Q: What is the target, and where is its site?

A: It is HxsD, a His-Xaa-Ser system protein from Vibrio, or possibly one domain of it. The site is a helical surface with an adjoining loop. Everything said here about structures and binding comes from computational prediction, not measurement.

Q: Here is the target sequence: MCICNEEVEFDSRIFSKEAVLKACYDAALLATYEVRMTDGQIIVTFSPKSRDIASSDICDQIKTSVIDYQLREKIFEQTHNLKETLVKAALNEAGIK

And here is the starting binder, a nanobody: QVQLQESGGGVVGPGGSLRLACAFSGRTFDIINVAWFRQTPGEERDFVAAIFMRTGKASYGDFVEGRFTITRDNAKNTVNLQMNFLKPEDTADYYCAAALRGSSSSNNVYWGQGTQVTVSS

Structure prediction before any mutation:
Amino acid sequence: MCICNEEVEFDSRIFSKEAVLKACYDAALLATYEVRMTDGQIIVTFSPKSRDIASSDICDQIKTSVIDYQLREKIFEQTHNLKETLVKAALNEAGIK
Amino acid sequence: QVQLQESGGGVVGPGGSLRLACAFSGRTFDIINVAWFRQTPGEERDFVAAIFMRTGKASYGDFVEGRFTITRDNAKNTVNLQMNFLKPEDTADYYCAAALRGSSSSNNVYWGQGTQVTVSS
């Protein structure tokens, strides 16, 4: 019996392609994967590397990783804007444009 | 980063047992999967066993046939592979690998140097 492909979908309005790709890289030790974009969805198709690896465990790991990476992106965006403002202020005080 | 070091390889007769260990150092909190692979010269690496570090669940390659057991020891930062009823076909270099969460690099998988297992009559 072949290992069948499994699918998980992410709303591209909520999750970035980059967060999904990073989560897939995390899973690459235990699964092969393919990522597609269609109709506002990011679709991950994956196949476990062994028949004894439960697809649900890989799916759970991917979902958890996507959420984590998306949260990190949001935190980075918020702190980057603050850092940029502070760098600009410091450069202005030193007379450097 | 994480560093992996395998140990426990050696020479054993058919039907014998060996216990491999994979010791981690570095960002061990971020390890999400650990797996063992094996390789004979001129061939690709074969999947032997894996453990999901969050749940403790284990999976095994078809050829294992219930003879091997993968376990984790969080206190020692190790993952072990107990190999029983060894056959000459199990002769290979055995590698552990770990996948880490949260890396921004394109390579989230780290490999050990390998340990040789030889089963000879």
């Amino acid at each position: 019996m072949c290992i069948c492909n499994e699918e998980v979908e992410f709303d591209s309005r909520i999750f970035s392609k980059e967060a999904v790709l990073k989560a897939c890289y995390d899973a690459a030790l235990l699964a092969t994967y393919e990522v597609r974009m269609t109709d506002g969805q990011i679709i991950v198709t994956f196949s476990p590397k062994s028949r004894d690896i439960a697809s649900s465990d890989i799916c759970d790991q991917i979902k958890t990783s996507v959420i984590d990476y998306q949260l990190r992106e949001k935190i980075f965006e918020q702190t980057h804007n603050l850092k940029e403002t502070l760098v600009k202020a410091a450069l202005n005080e030193a007379g450097i444009k | 980063q994480v560093q992996l070091q395998e140990s426990g390889g050696g020479v054993v007769g058919p039907g014998g047992s060996l216990r491999l260990a994979c010791a981690f150092s570095g960002r061990t909190f971020d390890i999400i999967n650990v797996a063992w692979f094996r390789q004979t010269p001129g061939e690709e690496r074969d999947f032997v066993a894996a453990i999901f570090m969050r749940t403790g669940k284990a999976s095994y390659g078809d050829f294992v046939e219930g003879r091997f057991t993968i376990t984790r020891d969080n206190a020692k930062n190790t993952v072990n592979l107990q190999m029983n009823f060894l056959k000459p076909e199990d002769t290979a270099d055995y590698y552990c690998a770990a996948a880490l969460r949260g890396s921004s690099s394109s390579n989230n998988v780290y490999w050990g140097q390998g340990t040789q297992v030889t089963v000879s009559s």

How do they meet?

A: Numbering sequentially along each chain, the binder's A35, F37, A97, A99 and V109 gather around target L29. Of the three binding loops, CDR1 meets target D26, L30 and Q61, CDR2 covers target I53 and D57, and CDR3 reaches target D68 and Y69. This is our first template, meaning the best design so far, on which each new design is built and judged.

Q: Is complex formation favoured or disfavoured by F52→L in the binder's CDR2?

A: Strongly disfavoured, in the prediction. F52 rests against target L30, I53, D57 and I58, whereas the leucine design cannot be placed reliably. Leucine is also hydrophobic, so the ring's size or flat shape may matter.

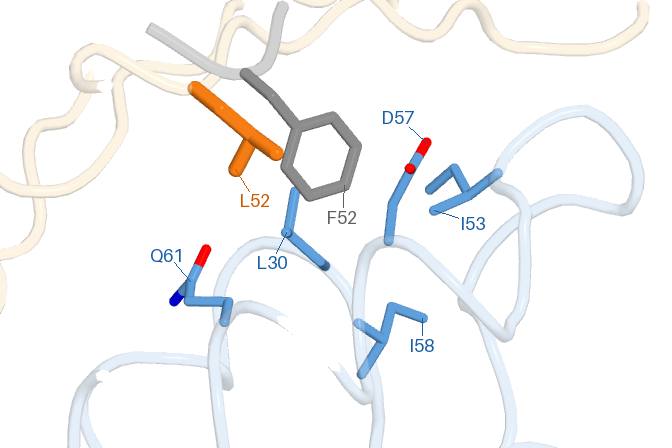
F52→L, with the old side chain in gray, the new in orange, and target L30, I53, D57, I58 and Q61 in blue. These views use one predicted model apiece and draw its polar contacts as dashes; the text counts only contacts that most of the models share.

Q: Does predicted binding rise after A50→F?

A: No, it falls sharply. A50 in CDR2 only grazes target L30, and with phenylalanine no dependable arrangement emerges. There is probably too little room for a ring.

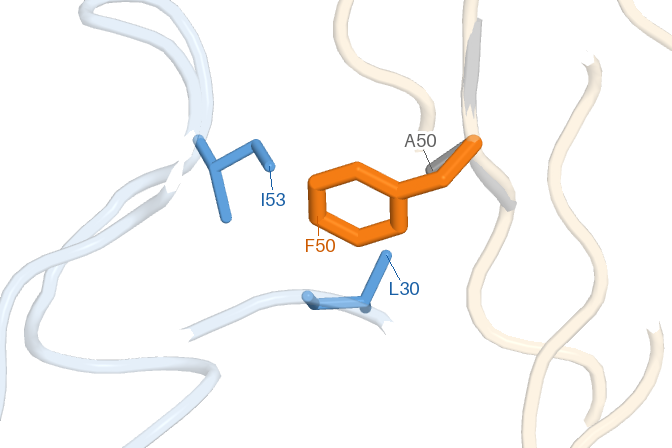
A50→F laid onto the template's pose, near target L30 and I53.

Q: So if I introduce A58→T and G102→P, does binding go down?

A: Yes, it is predicted to drop. A58 in CDR2 has no steady target contact, while the backbone of G102 in CDR3 hydrogen-bonds to target Y69. The new complex is uncertain, and this pair alone cannot show which substitution is responsible.

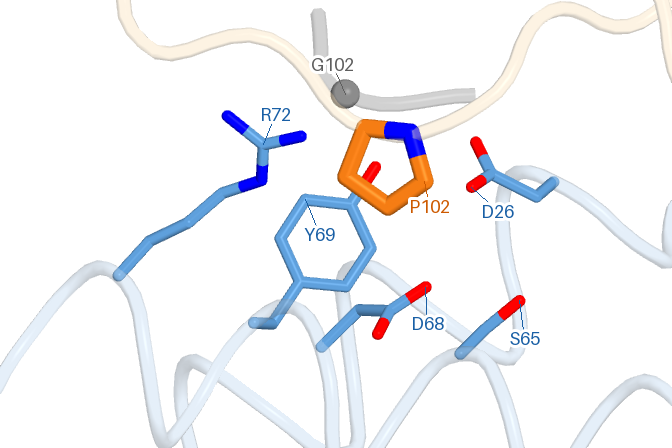
G102→P, near target D26, S65, D68, Y69 and R72.

Q: Is complex formation favoured or disfavoured by N33→G with A50→Q?

A: Heavily disfavoured, as modelled, with no trustworthy placement. N33 in CDR1 lies against target L30 and hydrogen-bonds to target Q61. Glycine removes that side chain, while glutamine puts a longer, polar one beside the same leucine. Either could do the harm.

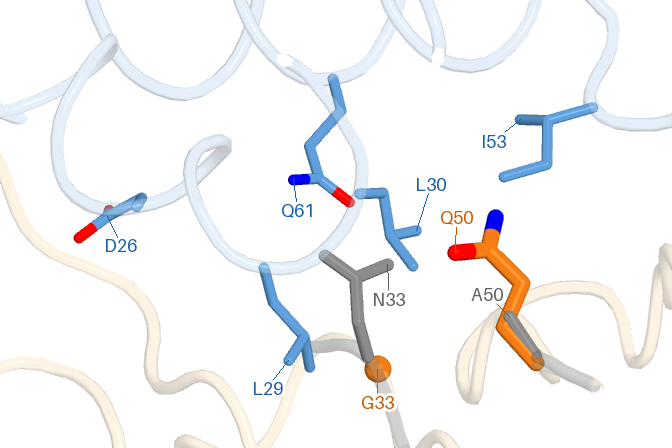
N33→G and A50→Q laid onto the template's pose, near target D26, L29, L30, I53 and Q61.

Q: Tell me whether binding rises after G102→P alone.

A: No, predicted binding falls, and the binder's position is again unclear, so proline is harmful even without the threonine. It lacks a backbone NH and restricts the loop's shape, which may disrupt the hydrogen bond to target Y69.

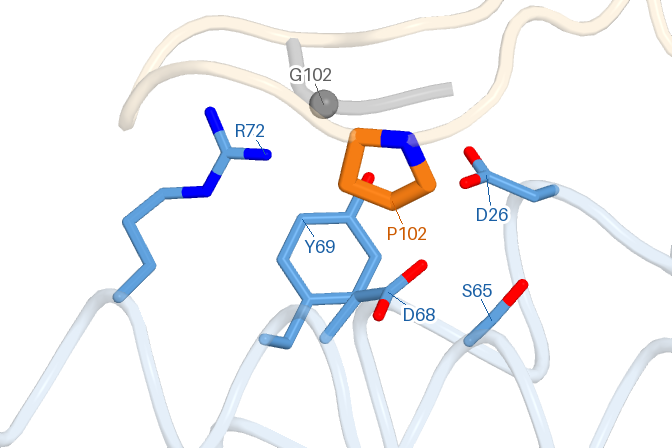
G102→P, with target D26, D68 and Y69 among the surrounding residues.

Q: If I introduce N33→H and S59→H, does binding go down?

A: No, it holds about steady in the prediction, and the template stays. H33 touches target L29 and L30 but gives up the hydrogen bond to Q61. In CDR2, H59 keeps serine's bond to the target D52 backbone, shifts its packing from target D52 and I53 to A54 and D57, and hydrogen-bonds to D57. Gains and losses may cancel.

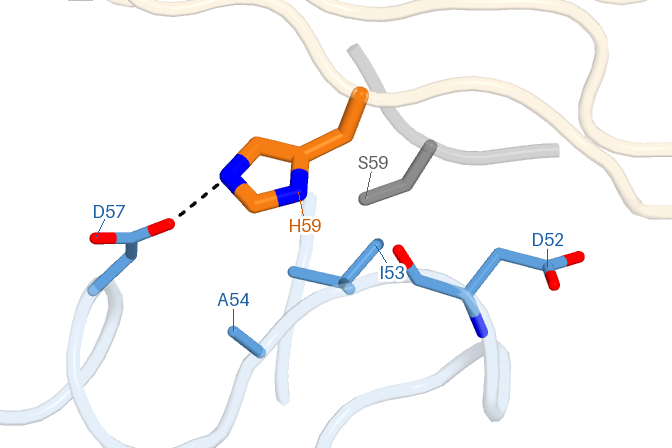
S59→H, near target D52, I53, A54 and D57.

Q: Is the complex favoured or disfavoured by G102→F?

A: Favoured, by the prediction, and this design becomes the template. F102 keeps the backbone bond to target Y69, adds one to target D26, and settles against target K22, Y25 and Y69, although binder N108 loses its bond to D26. The ring probably helps by covering two tyrosines and the hydrocarbon stem of a lysine, which glycine cannot do.

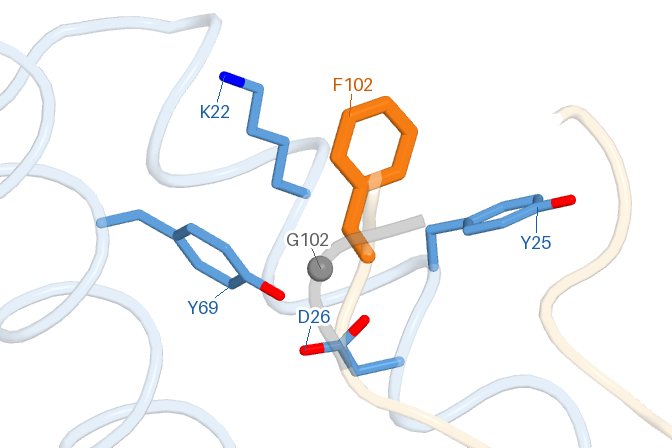
G102→F, with the old binder laid onto the new pose, near target K22, Y25, D26 and Y69.

Q: Does binding rise after F52→Y together with S103→Y?

A: Yes, it is predicted to rise, and both join the template. Y52 keeps only the phenylalanine's contact with target Q61, and neither residue at 103 touches the target steadily. Elsewhere, binder N33 gains a hydrogen bond to the target D26 backbone, framework F37 and F47 reach target K49, and binder D62 no longer sits near the like-charged target D52. A subtle reseating may explain the gain, but neither substitution can be credited alone.

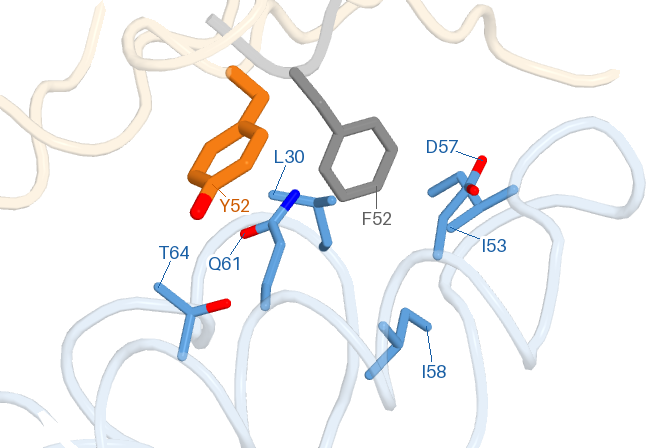
F52→Y, near target L30, I53, D57, I58, Q61 and T64.

Q: So if I introduce A35→D and V109→L, does binding go down?

A: Yes, modelled binding drops steeply, leaving no reliable complex. Binder A35 sits against target L29, and V109 brushes target Y25 and L29. Burying a charge against leucine is usually costly, though the bulkier L109 could also contribute.

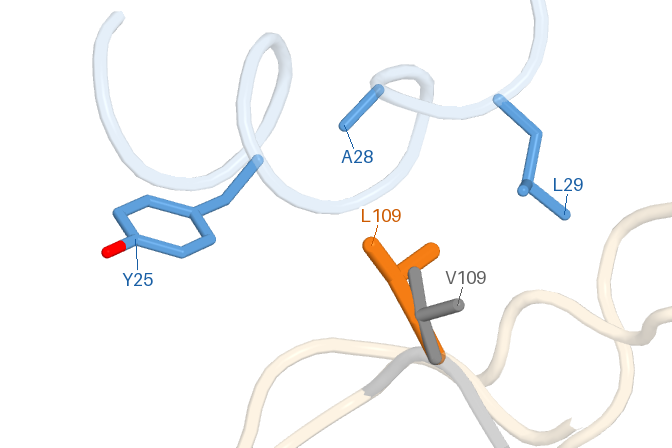
V109→L, near target Y25, A28 and L29.

Q: Is complex formation favoured or disfavoured by R101→E?

A: Strongly disfavoured, as computed. R101 in CDR3 forms a salt bridge with target D68 and leans on Y69, close to the target's positive R72. The glutamate design finds no convincing placement, perhaps because D68 repels it.

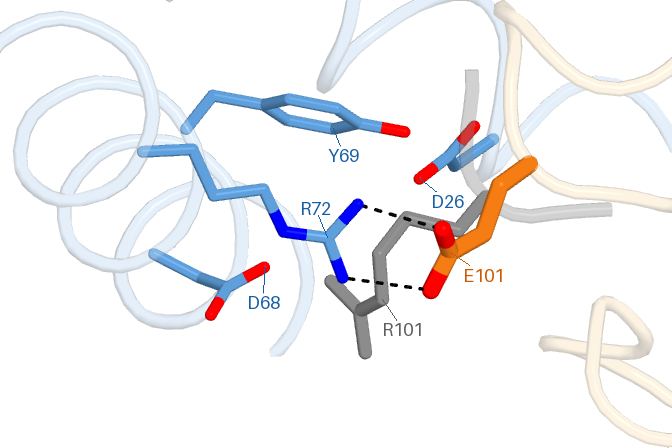
R101→E, near target D26, D68, Y69 and R72.

Q: Does binding rise after R101→G?

A: No, it is expected to fall a long way, and the pose is unresolved. Glycine leaves no side chain to meet target D68 or Y69. Lost packing or a floppier loop could be the cause.

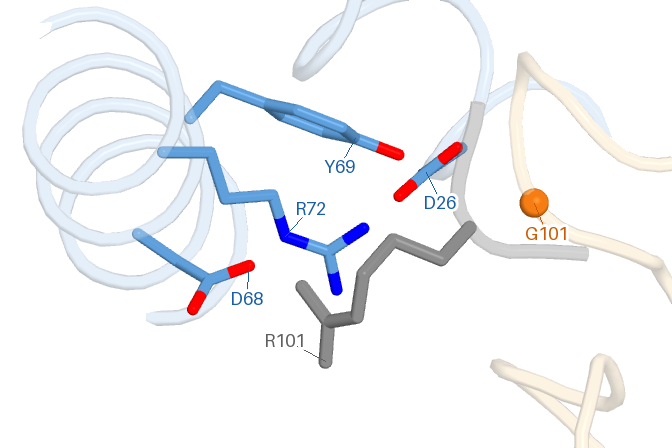
R101→G, beside target D26, D68, Y69 and R72.

Q: If I introduce N108→S and V109→L, does binding go down?

A: Yes, the predicted drop is large. In this template, N108 in CDR3 lies against target Y25 and again hydrogen-bonds to target D26. Serine keeps only the Y25 contact, while L109 presses more fully on target L29 than valine does. Binder A50 and D62 also lose their packing with target L30 and S50, respectively. The missing bond and the added bulk are both plausible causes.

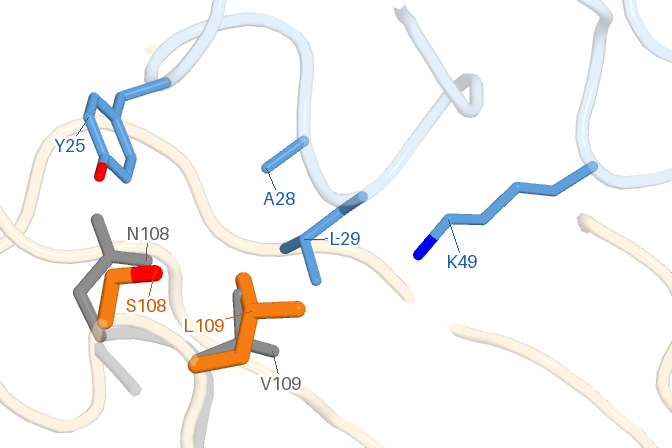
N108→S and V109→L, with the old binder laid onto the new pose, near target Y25, A28, L29 and K49.

Q: Is the complex favoured or disfavoured by A98→T with F102→G?

A: Greatly disfavoured, in the model. Binder residue 98 skims target L29 either way. G102 keeps the backbone bond to target Y69 but loses the ring's packing with K22, Y25 and Y69. Binder N33 also lets go of target D26, L30 and Q61, while binder F47 and Y52 gain contact with L30, and Y52 bonds to Q61. Losing the ring probably matters, given its earlier benefit, but threonine may add to the damage.

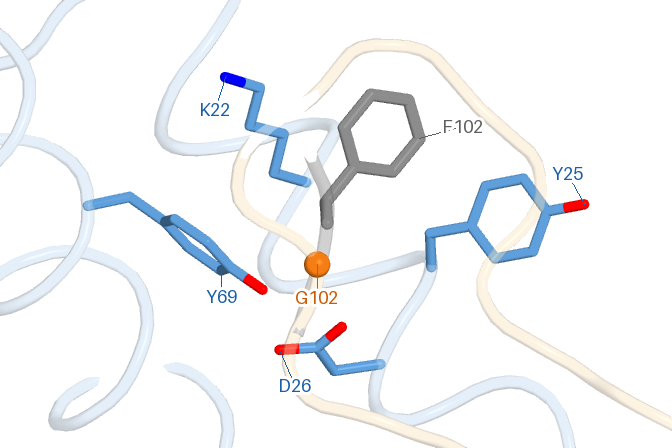
F102→G, near target K22, Y25, D26 and Y69.

Q: Tell me whether binding rises after S59→Y.

A: Yes, predicted binding rises, and Y59 enters the template. By now serine makes only glancing contact with target D52 and I53. Tyrosine lies against target L30, I53 and D57 and hydrogen-bonds to D57, though binder A50 loses its contact with L30. A ring with a polar tip seems well suited to a hydrophobic patch edged by an acid.

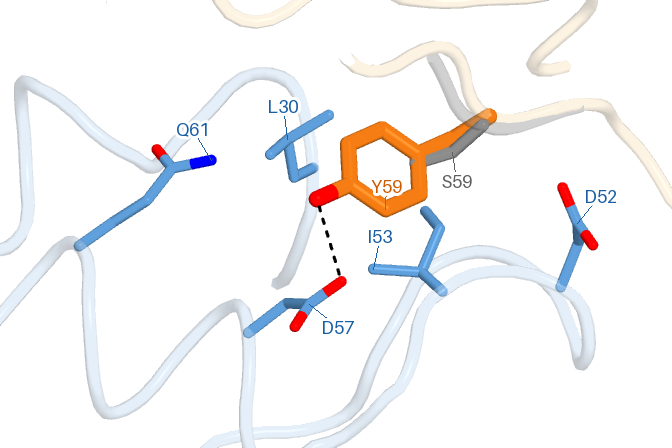
S59→Y, near target L30, D52, I53, D57 and Q61.

Q: So if I introduce N108→Y, does binding go down?

A: Yes, it drops sharply in the prediction. Asparagine's contact with target Y25 and bond to D26 give way to a faint touch on target L29, and binder F102 loses Y25 too. Tyrosine is probably too large to take asparagine's place.

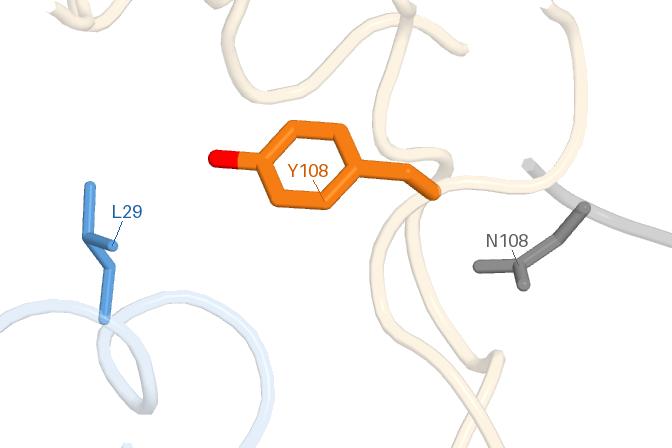
N108→Y, with the old binder laid onto the new pose, near target L29.

Q: Is complex formation favoured or disfavoured by R101→V?

A: Neither; predicted formation is about the same, so the template keeps arginine. Valine loses the salt bridge to target D68 but retains contact with Y69 and avoids the like charge of R72, while binder A50 regains target L30. Taken with glutamate and glycine, this suggests that the position needs packing against Y69 without a negative charge, and can spare the salt bridge.

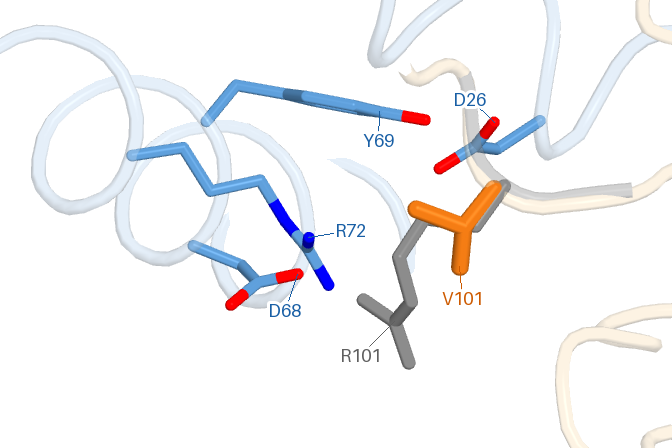
R101→V, near target D26, D68, Y69 and R72.

Q: Does binding rise after A58→P with Y59→D?

A: No, computed binding falls steeply, and the binder has no clear position. A58 only just reaches target D52, but proline could distort the backbone there. Aspartate removes the ring covering target L30 and I53 and brings a negative charge near target D52 and D57. The two effects cannot be separated.

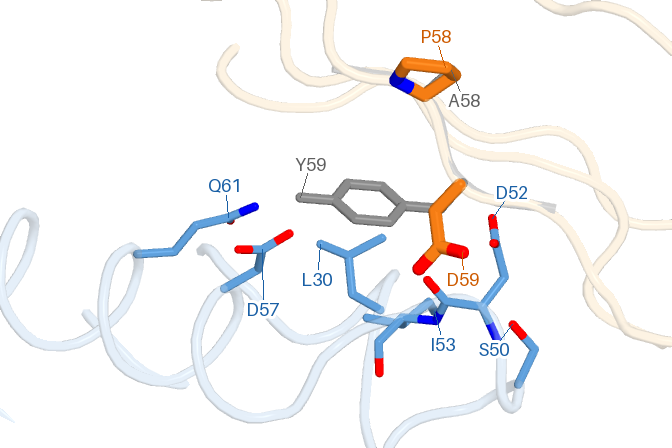
Y59→D and A58→P laid onto the template's pose, near target L30, S50, D52, I53, D57 and Q61.

Q: Which design is best overall?

A: The one carrying F52→Y, S59→Y, G102→F and S103→Y. It is predicted to bind far better than the starting design, with a confidently modelled interface.

Its sequence is: QVQLQESGGGVVGPGGSLRLACAFSGRTFDIINVAWFRQTPGEERDFVAAIYMRTGKAYYGDFVEGRFTITRDNAKNTVNLQMNFLKPEDTADYYCAAALRFYSSSNNVYWGQGTQVTVSS

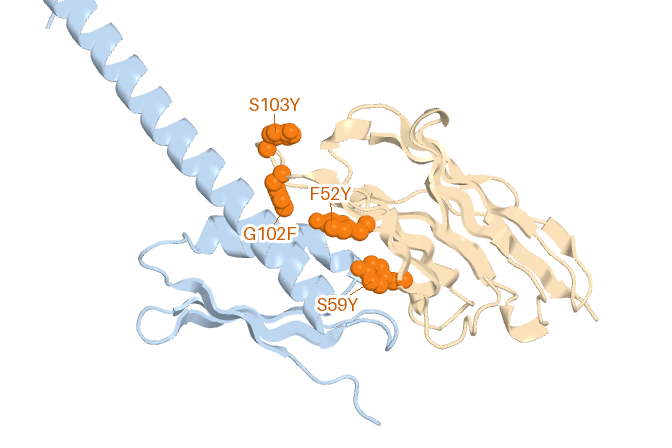
The final complex, with the target in pale blue, the binder in pale orange and the side chains that differ from the start as orange spheres.

Q: What does this target want from a binder?

A: The predictions favour aromatic rings on two patches: binder F102 against target K22, Y25 and Y69, and binder Y59 across target L30, I53 and D57. They also favour keeping a ring at binder position 52, although Y52 and Y103 are supported only as a pair. Between the patches, the binder's small A35, A97 and A99 surround target L29 with F37, while its N33 and N108 offer compact hydrogen-bonding groups to target D26. Framework F47, Y60 and D62 hold the target loop from K49 to I53, and binder K57 pairs with target D57. At binder position 101, either arginine or valine serves.

The predictions argue against leucine at binder position 52, a large ring at 50 or 108, proline at 102, and glycine or glutamate at 101. Aspartate at 35 or 59 and leucine at 109 also look risky, though that evidence comes only from paired substitutions.